Scientist: An arginine stands in a loop just past an exposed strand of our target, the gamma-butyrobetaine hydroxylase-like N-terminal domain-containing protein from an Armatimonadota bacterium. Our binder is an 88-residue minibinder.

The target is: MTSPASPTLSDIAVSRSEGLCVLTWSDGRVDKLTLTTLRVECPCATCRDVREKRAASPLVVISGPPPSAELLAVEPVGGYAIRFQWADGHSSGIYSYSFLRDLADQLGEDDADSPAD

The starting binder is: SNPFDERFSIRFLQLLQSGDSEAFSEFLRLMAESPENAVEYFRRYLRSAARRGHRFSEEQRREMIELMREEFGVSEEETRRIIREALA

The two are predicted to dock like this:
Amino acid sequence: MTSPASPTLSDIAVSRSEGLCVLTWSDGRVDKLTLTTLRVECPCATCRDVREKRAASPLVVISGPPPSAELLAVEPVGGYAIRFQWADGHSSGIYSYSFLRDLADQLGEDDADSPAD
Amino acid sequence: SNPFDERFSIRFLQLLQSGDSEAFSEFLRLMAESPENAVEYFRRYLRSAARRGHRFSEEQRREMIELMREEFGVSEEETRRIIREALA
Repeated sequence: MTSPASPTLSDIAVSRSEGLCVLTWSDGRVDKLTLTTLRVECPCATCRDVREKRAASPLVVISGPPPSAELLAVEPVGGYAIRFQWADGHSSGIYSYSFLRDLADQLGEDDADSPAD
Repeated sequence: SNPFDERFSIRFLQLLQSGDSEAFSEFLRLMAESPENAVEYFRRYLRSAARRGHRFSEEQRREMIELMREEFGVSEEETRRIIREALA
């Protein structure tokens, strides 16, 4: 049997004390991401621009309060994405399932105990 | 014991969102405040949607029963009672 289209997200579980978000997928896979990672990697244009500016020049200071990784709500979008509502008022990012899957793949190969970065 | 503070069933949220968007927004607000009261907030969602004239198909009601059992441990009989009372 060929695989179906990209897996869909079935469930999101949050541990506030551990700062963790656990994603359960339709293919049975379970991924752990930190809430901070989800907030910092928000795919909206504003957050992407901030990441690009920081990567391009370590001397550039992006002013403003740091983003908050306190999650208030989850809203499904179009059957292929979710929107997170953050306590800092940010809710403009639409996280497609493929985006979340790629992010989890990327971080699943990193050393989680390493202070590198 | 359960290490997680909150659990968001995507299928359940999609079902409510498709039924009545305004009632769904209220449901989300209440869940963000006190997630342990999900069953009561579901009852309020149904009554609010029904007051706006939204009706639920047999397939949607069956899916509600399935998801309430799977996600919140509510029996089929109790869920049918909740639906019947809210849509009366």

How do they meet?

Colleague: That arginine is the target's R16. A binder strand pairs with the target's I12 and V14, just before it, while binder helices cover the stretch from L72 to P76. All structures and binding outcomes here are computational estimates, and none has been measured.

Scientist: Each trial alters the incumbent, the best binder so far. Is F8Y, in the binder's strand, deleterious to binding?

Colleague: Yes, it is predicted to be deleterious. F8 makes a backbone hydrogen bond with the target's I12 and rests against I12, V14 and V74. Tyrosine adds a hydroxyl, which may be awkward among those hydrophobic side chains in this arrangement, but the variant has no reliable placement to inspect.

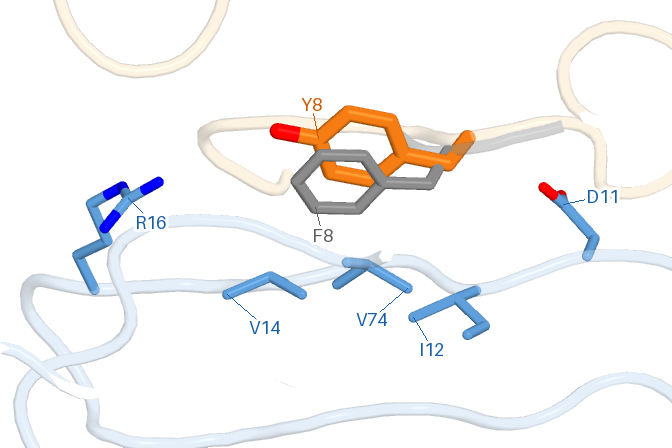
F8Y near the target's I12, V14 and V74, with the old side chain gray, the new one orange and target residues blue. Only one of the repeated predictions is pictured each time, with dashes for its possible hydrogen bonds; the discussion ignores those that don't recur across predictions.

Scientist: Would E70R, in the binder's fourth helix, make a stronger or a weaker candidate?

Colleague: Weaker, the prediction suggests. The charge reverses, but neither residue keeps a steady contact with the target. Elsewhere, the binder's Q17 gains packing against the target's P76, so the contacts don't explain the decline.

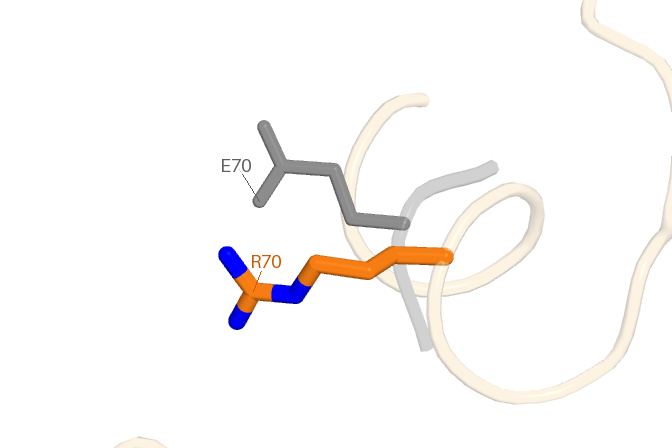
E70R, with the old binder laid onto the new pose and no target residue close enough to draw.

Scientist: How does a variant with P3N, S9Q and A32I bind compared with the incumbent?

Colleague: Far more weakly, by prediction. The binder's loop residue P3 grazes the target's S15, its strand residue S9 brushes S10 and D11, and A32, in its second helix, sits against L72. The variant cannot be placed with confidence. Losing proline's rigidity or adding bulk could matter, but no replacement can be blamed individually.

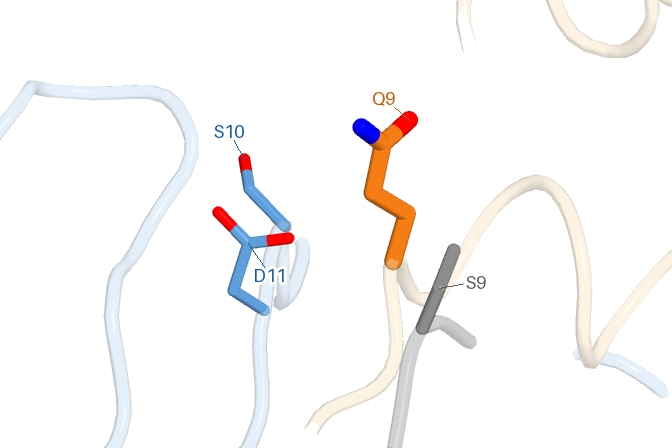
S9Q beside the target's S10 and D11.

Scientist: Your verdict on F8V: tighter, looser or the same?

Colleague: Much looser, as modelled, with no dependable bound structure. Valine is hydrophobic and suits strands, but it is probably too short to cover the target's I12, V14 and V74 as the phenyl ring does.

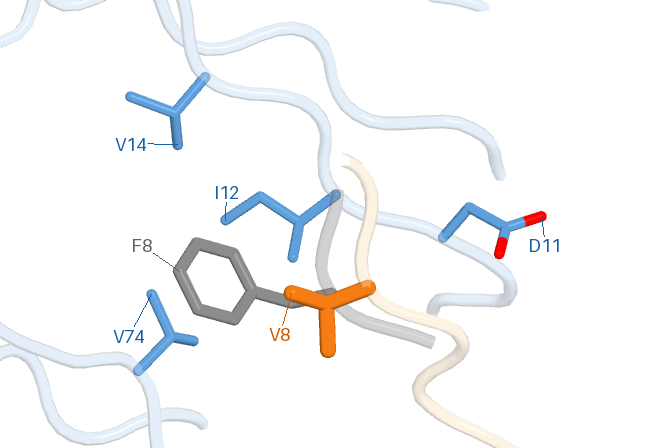
F8V near the target's I12, V14 and V74.

Scientist: Is I10N enhancing, neutral or detrimental for affinity?

Colleague: Strongly detrimental in the prediction. I10, in the binder's first helix, nestles against the target's L9, S10 and I12 and shares a backbone hydrogen bond with S10. The variant's position is uncertain. I infer that a polar amide is a poor substitute for hydrocarbon against leucine and isoleucine.

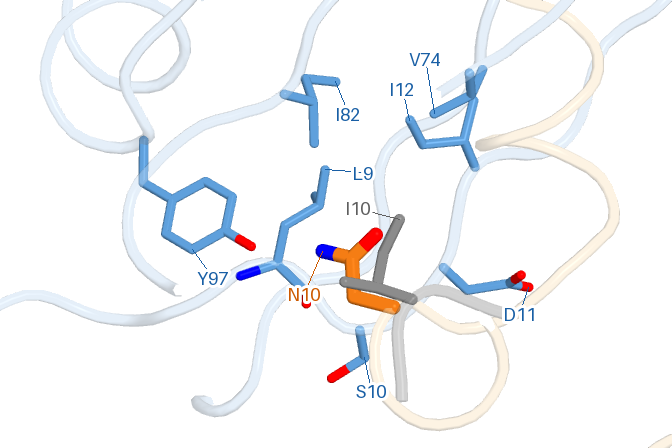
I10N laid onto the earlier design's pose, near the target's L9, S10 and I12.

Scientist: Does F4H make the binder stickier?

Colleague: No, it is expected to be less sticky. F4, in the loop ahead of the binder's strand, lies on the target's A13, V14 and V22. Histidine keeps a ring, but a smaller, more polar one, which likely suits this greasy patch less well. No convincing complex emerges.

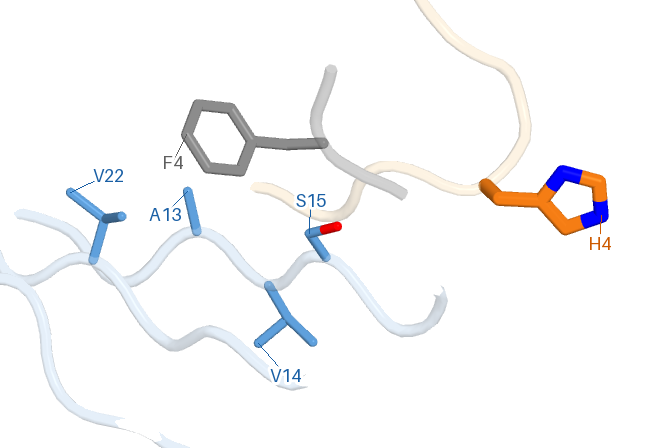
F4H laid onto the earlier design's pose, near the target's A13, V14 and V22.

Scientist: Is D5K deleterious?

Colleague: Yes, according to the prediction. The binder's D5 pairs its backbone with the target's V14, hydrogen-bonds to the backbone of R16 and leans against that arginine. Lysine would bring positive charge next to positive charge, and its side chain cannot accept hydrogen bonds. That is a plausible cause, though the variant's placement is unreliable.

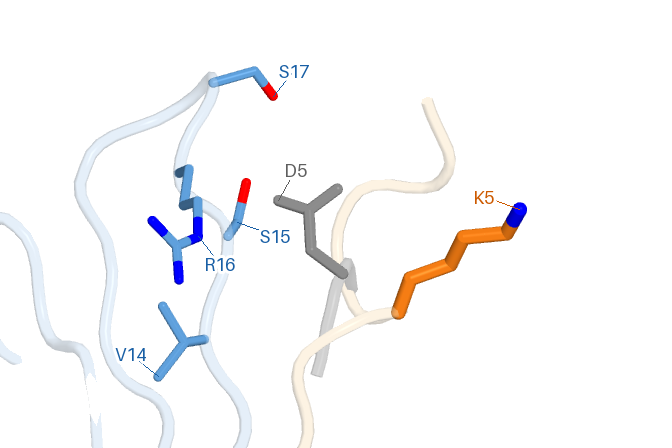
D5K beside the target's V14, S15, R16 and S17.

Scientist: Would F8N, L13F and L28K together make a stronger or a weaker candidate?

Colleague: A far weaker one, the modelling suggests, with no clear binding arrangement. The ring that covers the target's I12, V14 and V74 becomes a small amide. The binder's helical L13, against the target's P76, grows bulkier, and its L28, against E75, becomes charged. Losing the ring fits the F8V result, but the effects cannot be separated.

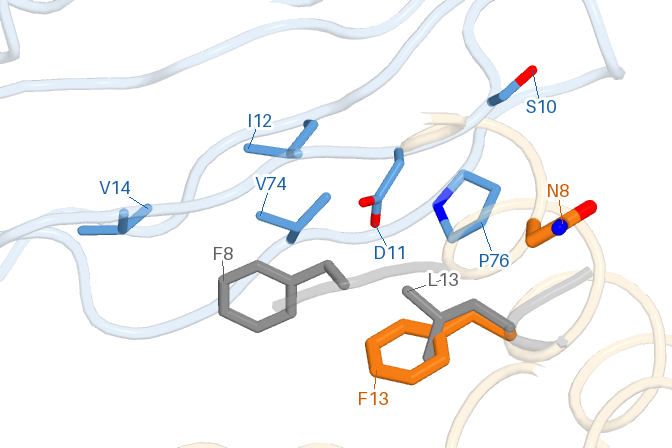
F8N and L13F laid onto the earlier design's pose, near the target's I12, V14, V74 and P76.

Scientist: Describe how the variant with E6R, R11E and L13V binds relative to the incumbent.

Colleague: It is predicted to bind much more weakly. The binder's E6 pairs with the target's V14 backbone and forms a salt bridge with R16, which an arginine might repel. The binder's R11 only skims the target's S10, and valine at position 13 offers less reach toward P76. With no trustworthy complex and simultaneous replacements, the cause stays open.

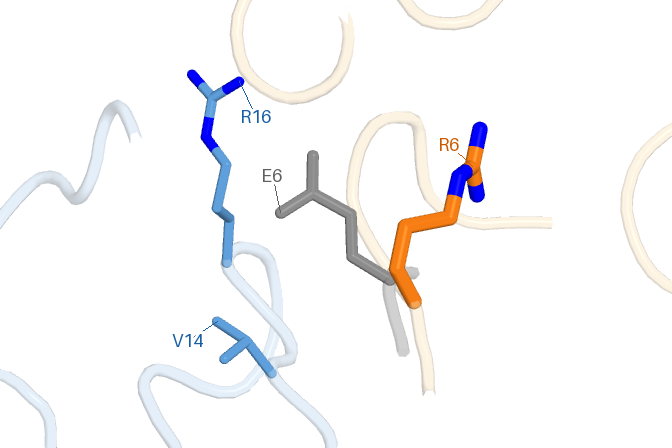
E6R beside the target's V14 and R16.

Scientist: And E6L: tighter, looser or the same?

Colleague: Tighter, as computed, so it becomes the incumbent. Leucine keeps the backbone bond to the target's V14 and rests against R16 in place of the salt bridge. Arginine has a hydrocarbon stem and a flat tip, both of which can support a nonpolar neighbor.

The interface also shifts. The binder's D5 now forms the salt bridge with R16, and its P3 and A32 gain hydrogen bonds involving backbone to the target's S15 and R16, respectively. Meanwhile, the binder's R7 loses its salt bridge to D11, F8 leaves V74, and I10 leaves I12. The benefit may come from this whole rearrangement.

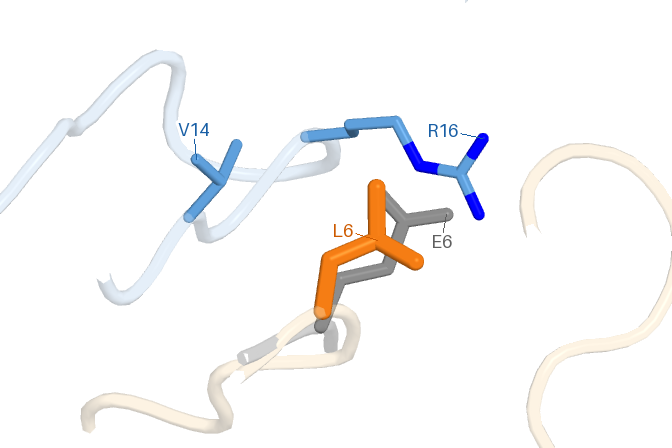
E6L beside the target's V14 and R16.

Scientist: With L6 in place, is F8Y enhancing, neutral or detrimental?

Colleague: Enhancing, by prediction, and it is carried forward. In this background, F8 retains only its backbone bond to the target's I12. Tyrosine keeps that bond and restores packing against I12. The same replacement hurt the starting binder, so perhaps the shifted interface now accommodates the hydroxyl. A replacement's value can depend on its neighbors.

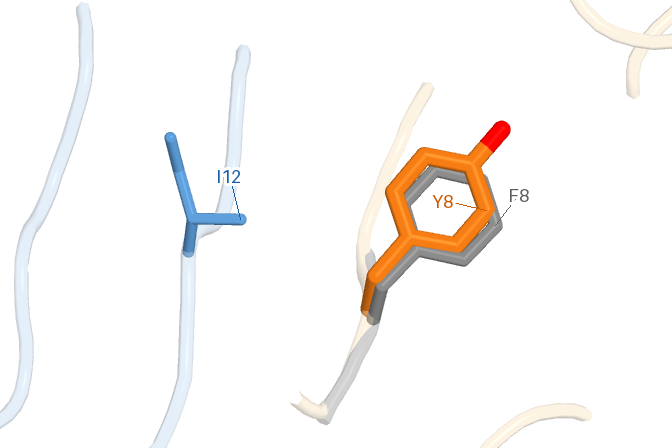
F8Y beside the target's I12.

Scientist: Do D5E, L6I and L28K make the binder stickier?

Colleague: No, much less sticky in the model. The binder's E5 reaches the target's S15 and hydrogen-bonds to S17, but loses aspartate's salt bridge and packing with R16, while still bonding to its backbone. I6 keeps leucine's contacts. Position 28, which now lies against the target's A73, stays there as lysine and adds a salt bridge to E75. The loosened hold on R16 may outweigh the new polar contacts, though this trial cannot isolate it.

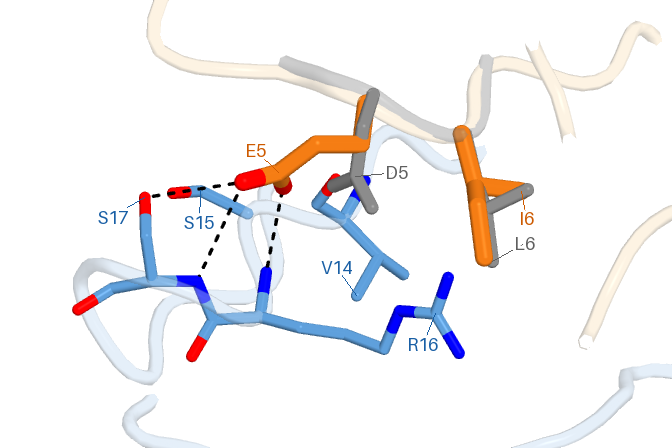
D5E and L6I near the target's V14, S15, R16 and S17.

Scientist: Is the combination of S9T, Y41N and E70R deleterious?

Colleague: No, it is predicted to be advantageous, and all three enter the incumbent. The binder's S9 only brushes the target's S10 and D11, whereas T9 hydrogen-bonds to D11. Positions 41 and 70, in the binder's third and fourth helices, have no lasting target contact before or after. The new bond is the visible difference, but that does not establish it as the cause.

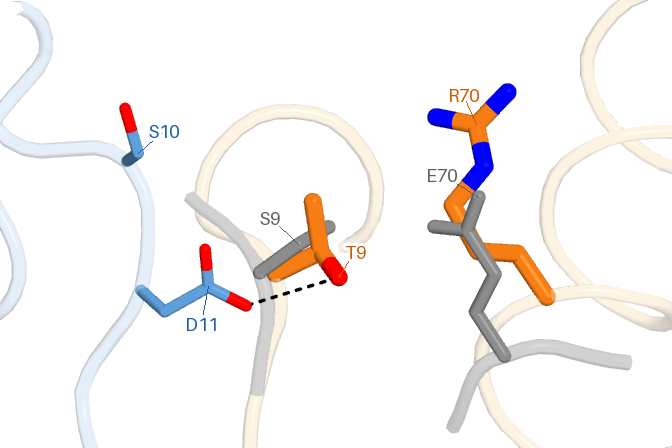
S9T and E70R, with the target's S10 and D11 drawn.

Scientist: Would S25Q make a stronger or a weaker candidate?

Colleague: Neither; it looks about equivalent in the prediction, so S25 stays. This serine in the binder's second helix has no steady target contact, while the longer glutamine hydrogen-bonds to the target's E75. Such a bond may do little more than replace one with water.

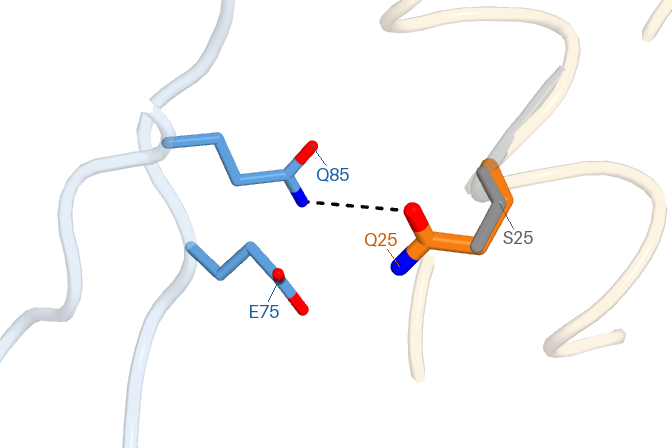
S25Q near the target's E75 and Q85.

Scientist: How does the variant with P3R, L6V and Y8F compare with the incumbent?

Colleague: It is expected to bind far more weakly. The binder's P3 has a backbone hydrogen bond to the target's S15 and rests on E18, and R3 holds neither. V6 and F8 keep their backbone pairing but lose packing against the target's R16 and I12, respectively. Elsewhere, the binder's I10 gains contact with D11, and L28 replaces F24 against E75. Strand pairing alone seems insufficient, although each replacement's share is unknown.

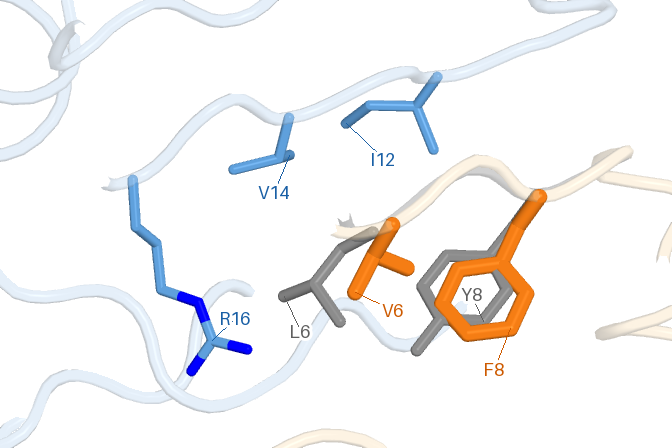
L6V and Y8F near the target's I12, V14 and R16.

Scientist: Your verdict on T9S: tighter, looser or the same?

Colleague: About the same, as predicted, so T9 stays. Serine gives up the hydrogen bond to the target's D11 and merely grazes S10 and D11. That bond therefore seems dispensable. The earlier gain may owe more to Y41N, E70R or the combination, although E70R alone hurt the starting binder and the contacts offer no explanation.

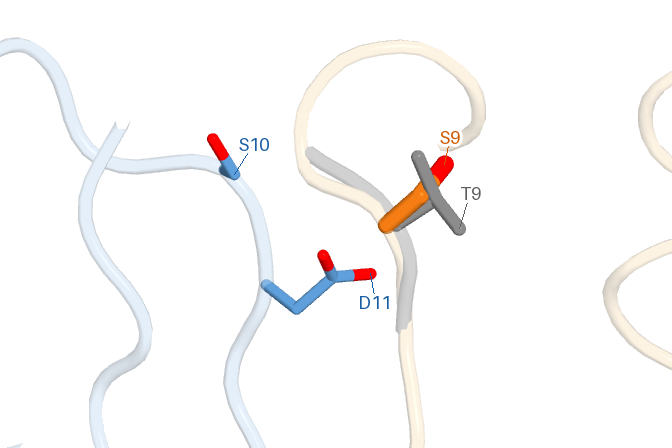
T9S beside the target's S10 and D11.

Scientist: Which design is best overall?

Colleague: The one carrying E6L, F8Y, S9T, Y41N and E70R. It is predicted to bind far better than the start, with a confidently modelled interface.

Its sequence is: SNPFDLRYTIRFLQLLQSGDSEAFSEFLRLMAESPENAVENFRRYLRSAARRGHRFSEEQRREMIELMRREFGVSEEETRRIIREALA

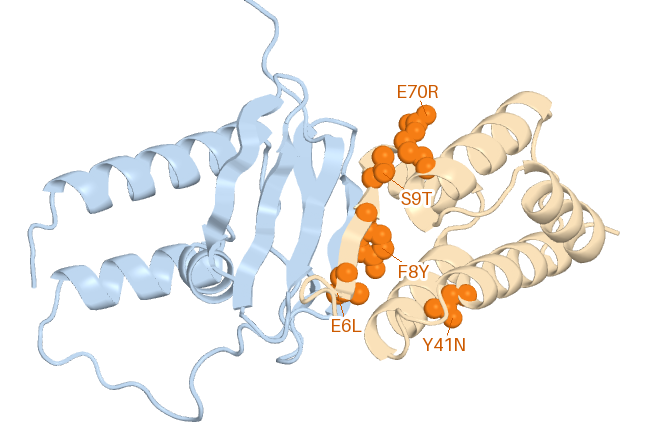
The final complex, with the target pale blue, the binder pale orange and side chains that differ from the start as orange spheres.

Scientist: What does this target want from a binder?

Colleague: The predictions favor backbone pairing along the target's S10, I12 and V14, supported by well-fitted side chains. On the binder, that means phenylalanine at 4 over the target's A13, V14 and V22, an aromatic ring at 8 against I12, and hydrophobic isoleucine at 10 beside L9. At the target's R16, they favor aspartate at binder position 5 for charge pairing and leucine at 6 for packing, with tyrosine preferred at 8 once that leucine is present.

The best design also keeps P3 by the target's S15 and E18, and uses L13, Q14, Q17, F24, L28 and A32 to cover the region from L72 to P76, though none of these is tested alone. The predictions discourage lysine at 5, a small side chain at 8, and polar replacements at 4 or 10. They show little reward for extra hydrogen bonds to the target's D11 or E75.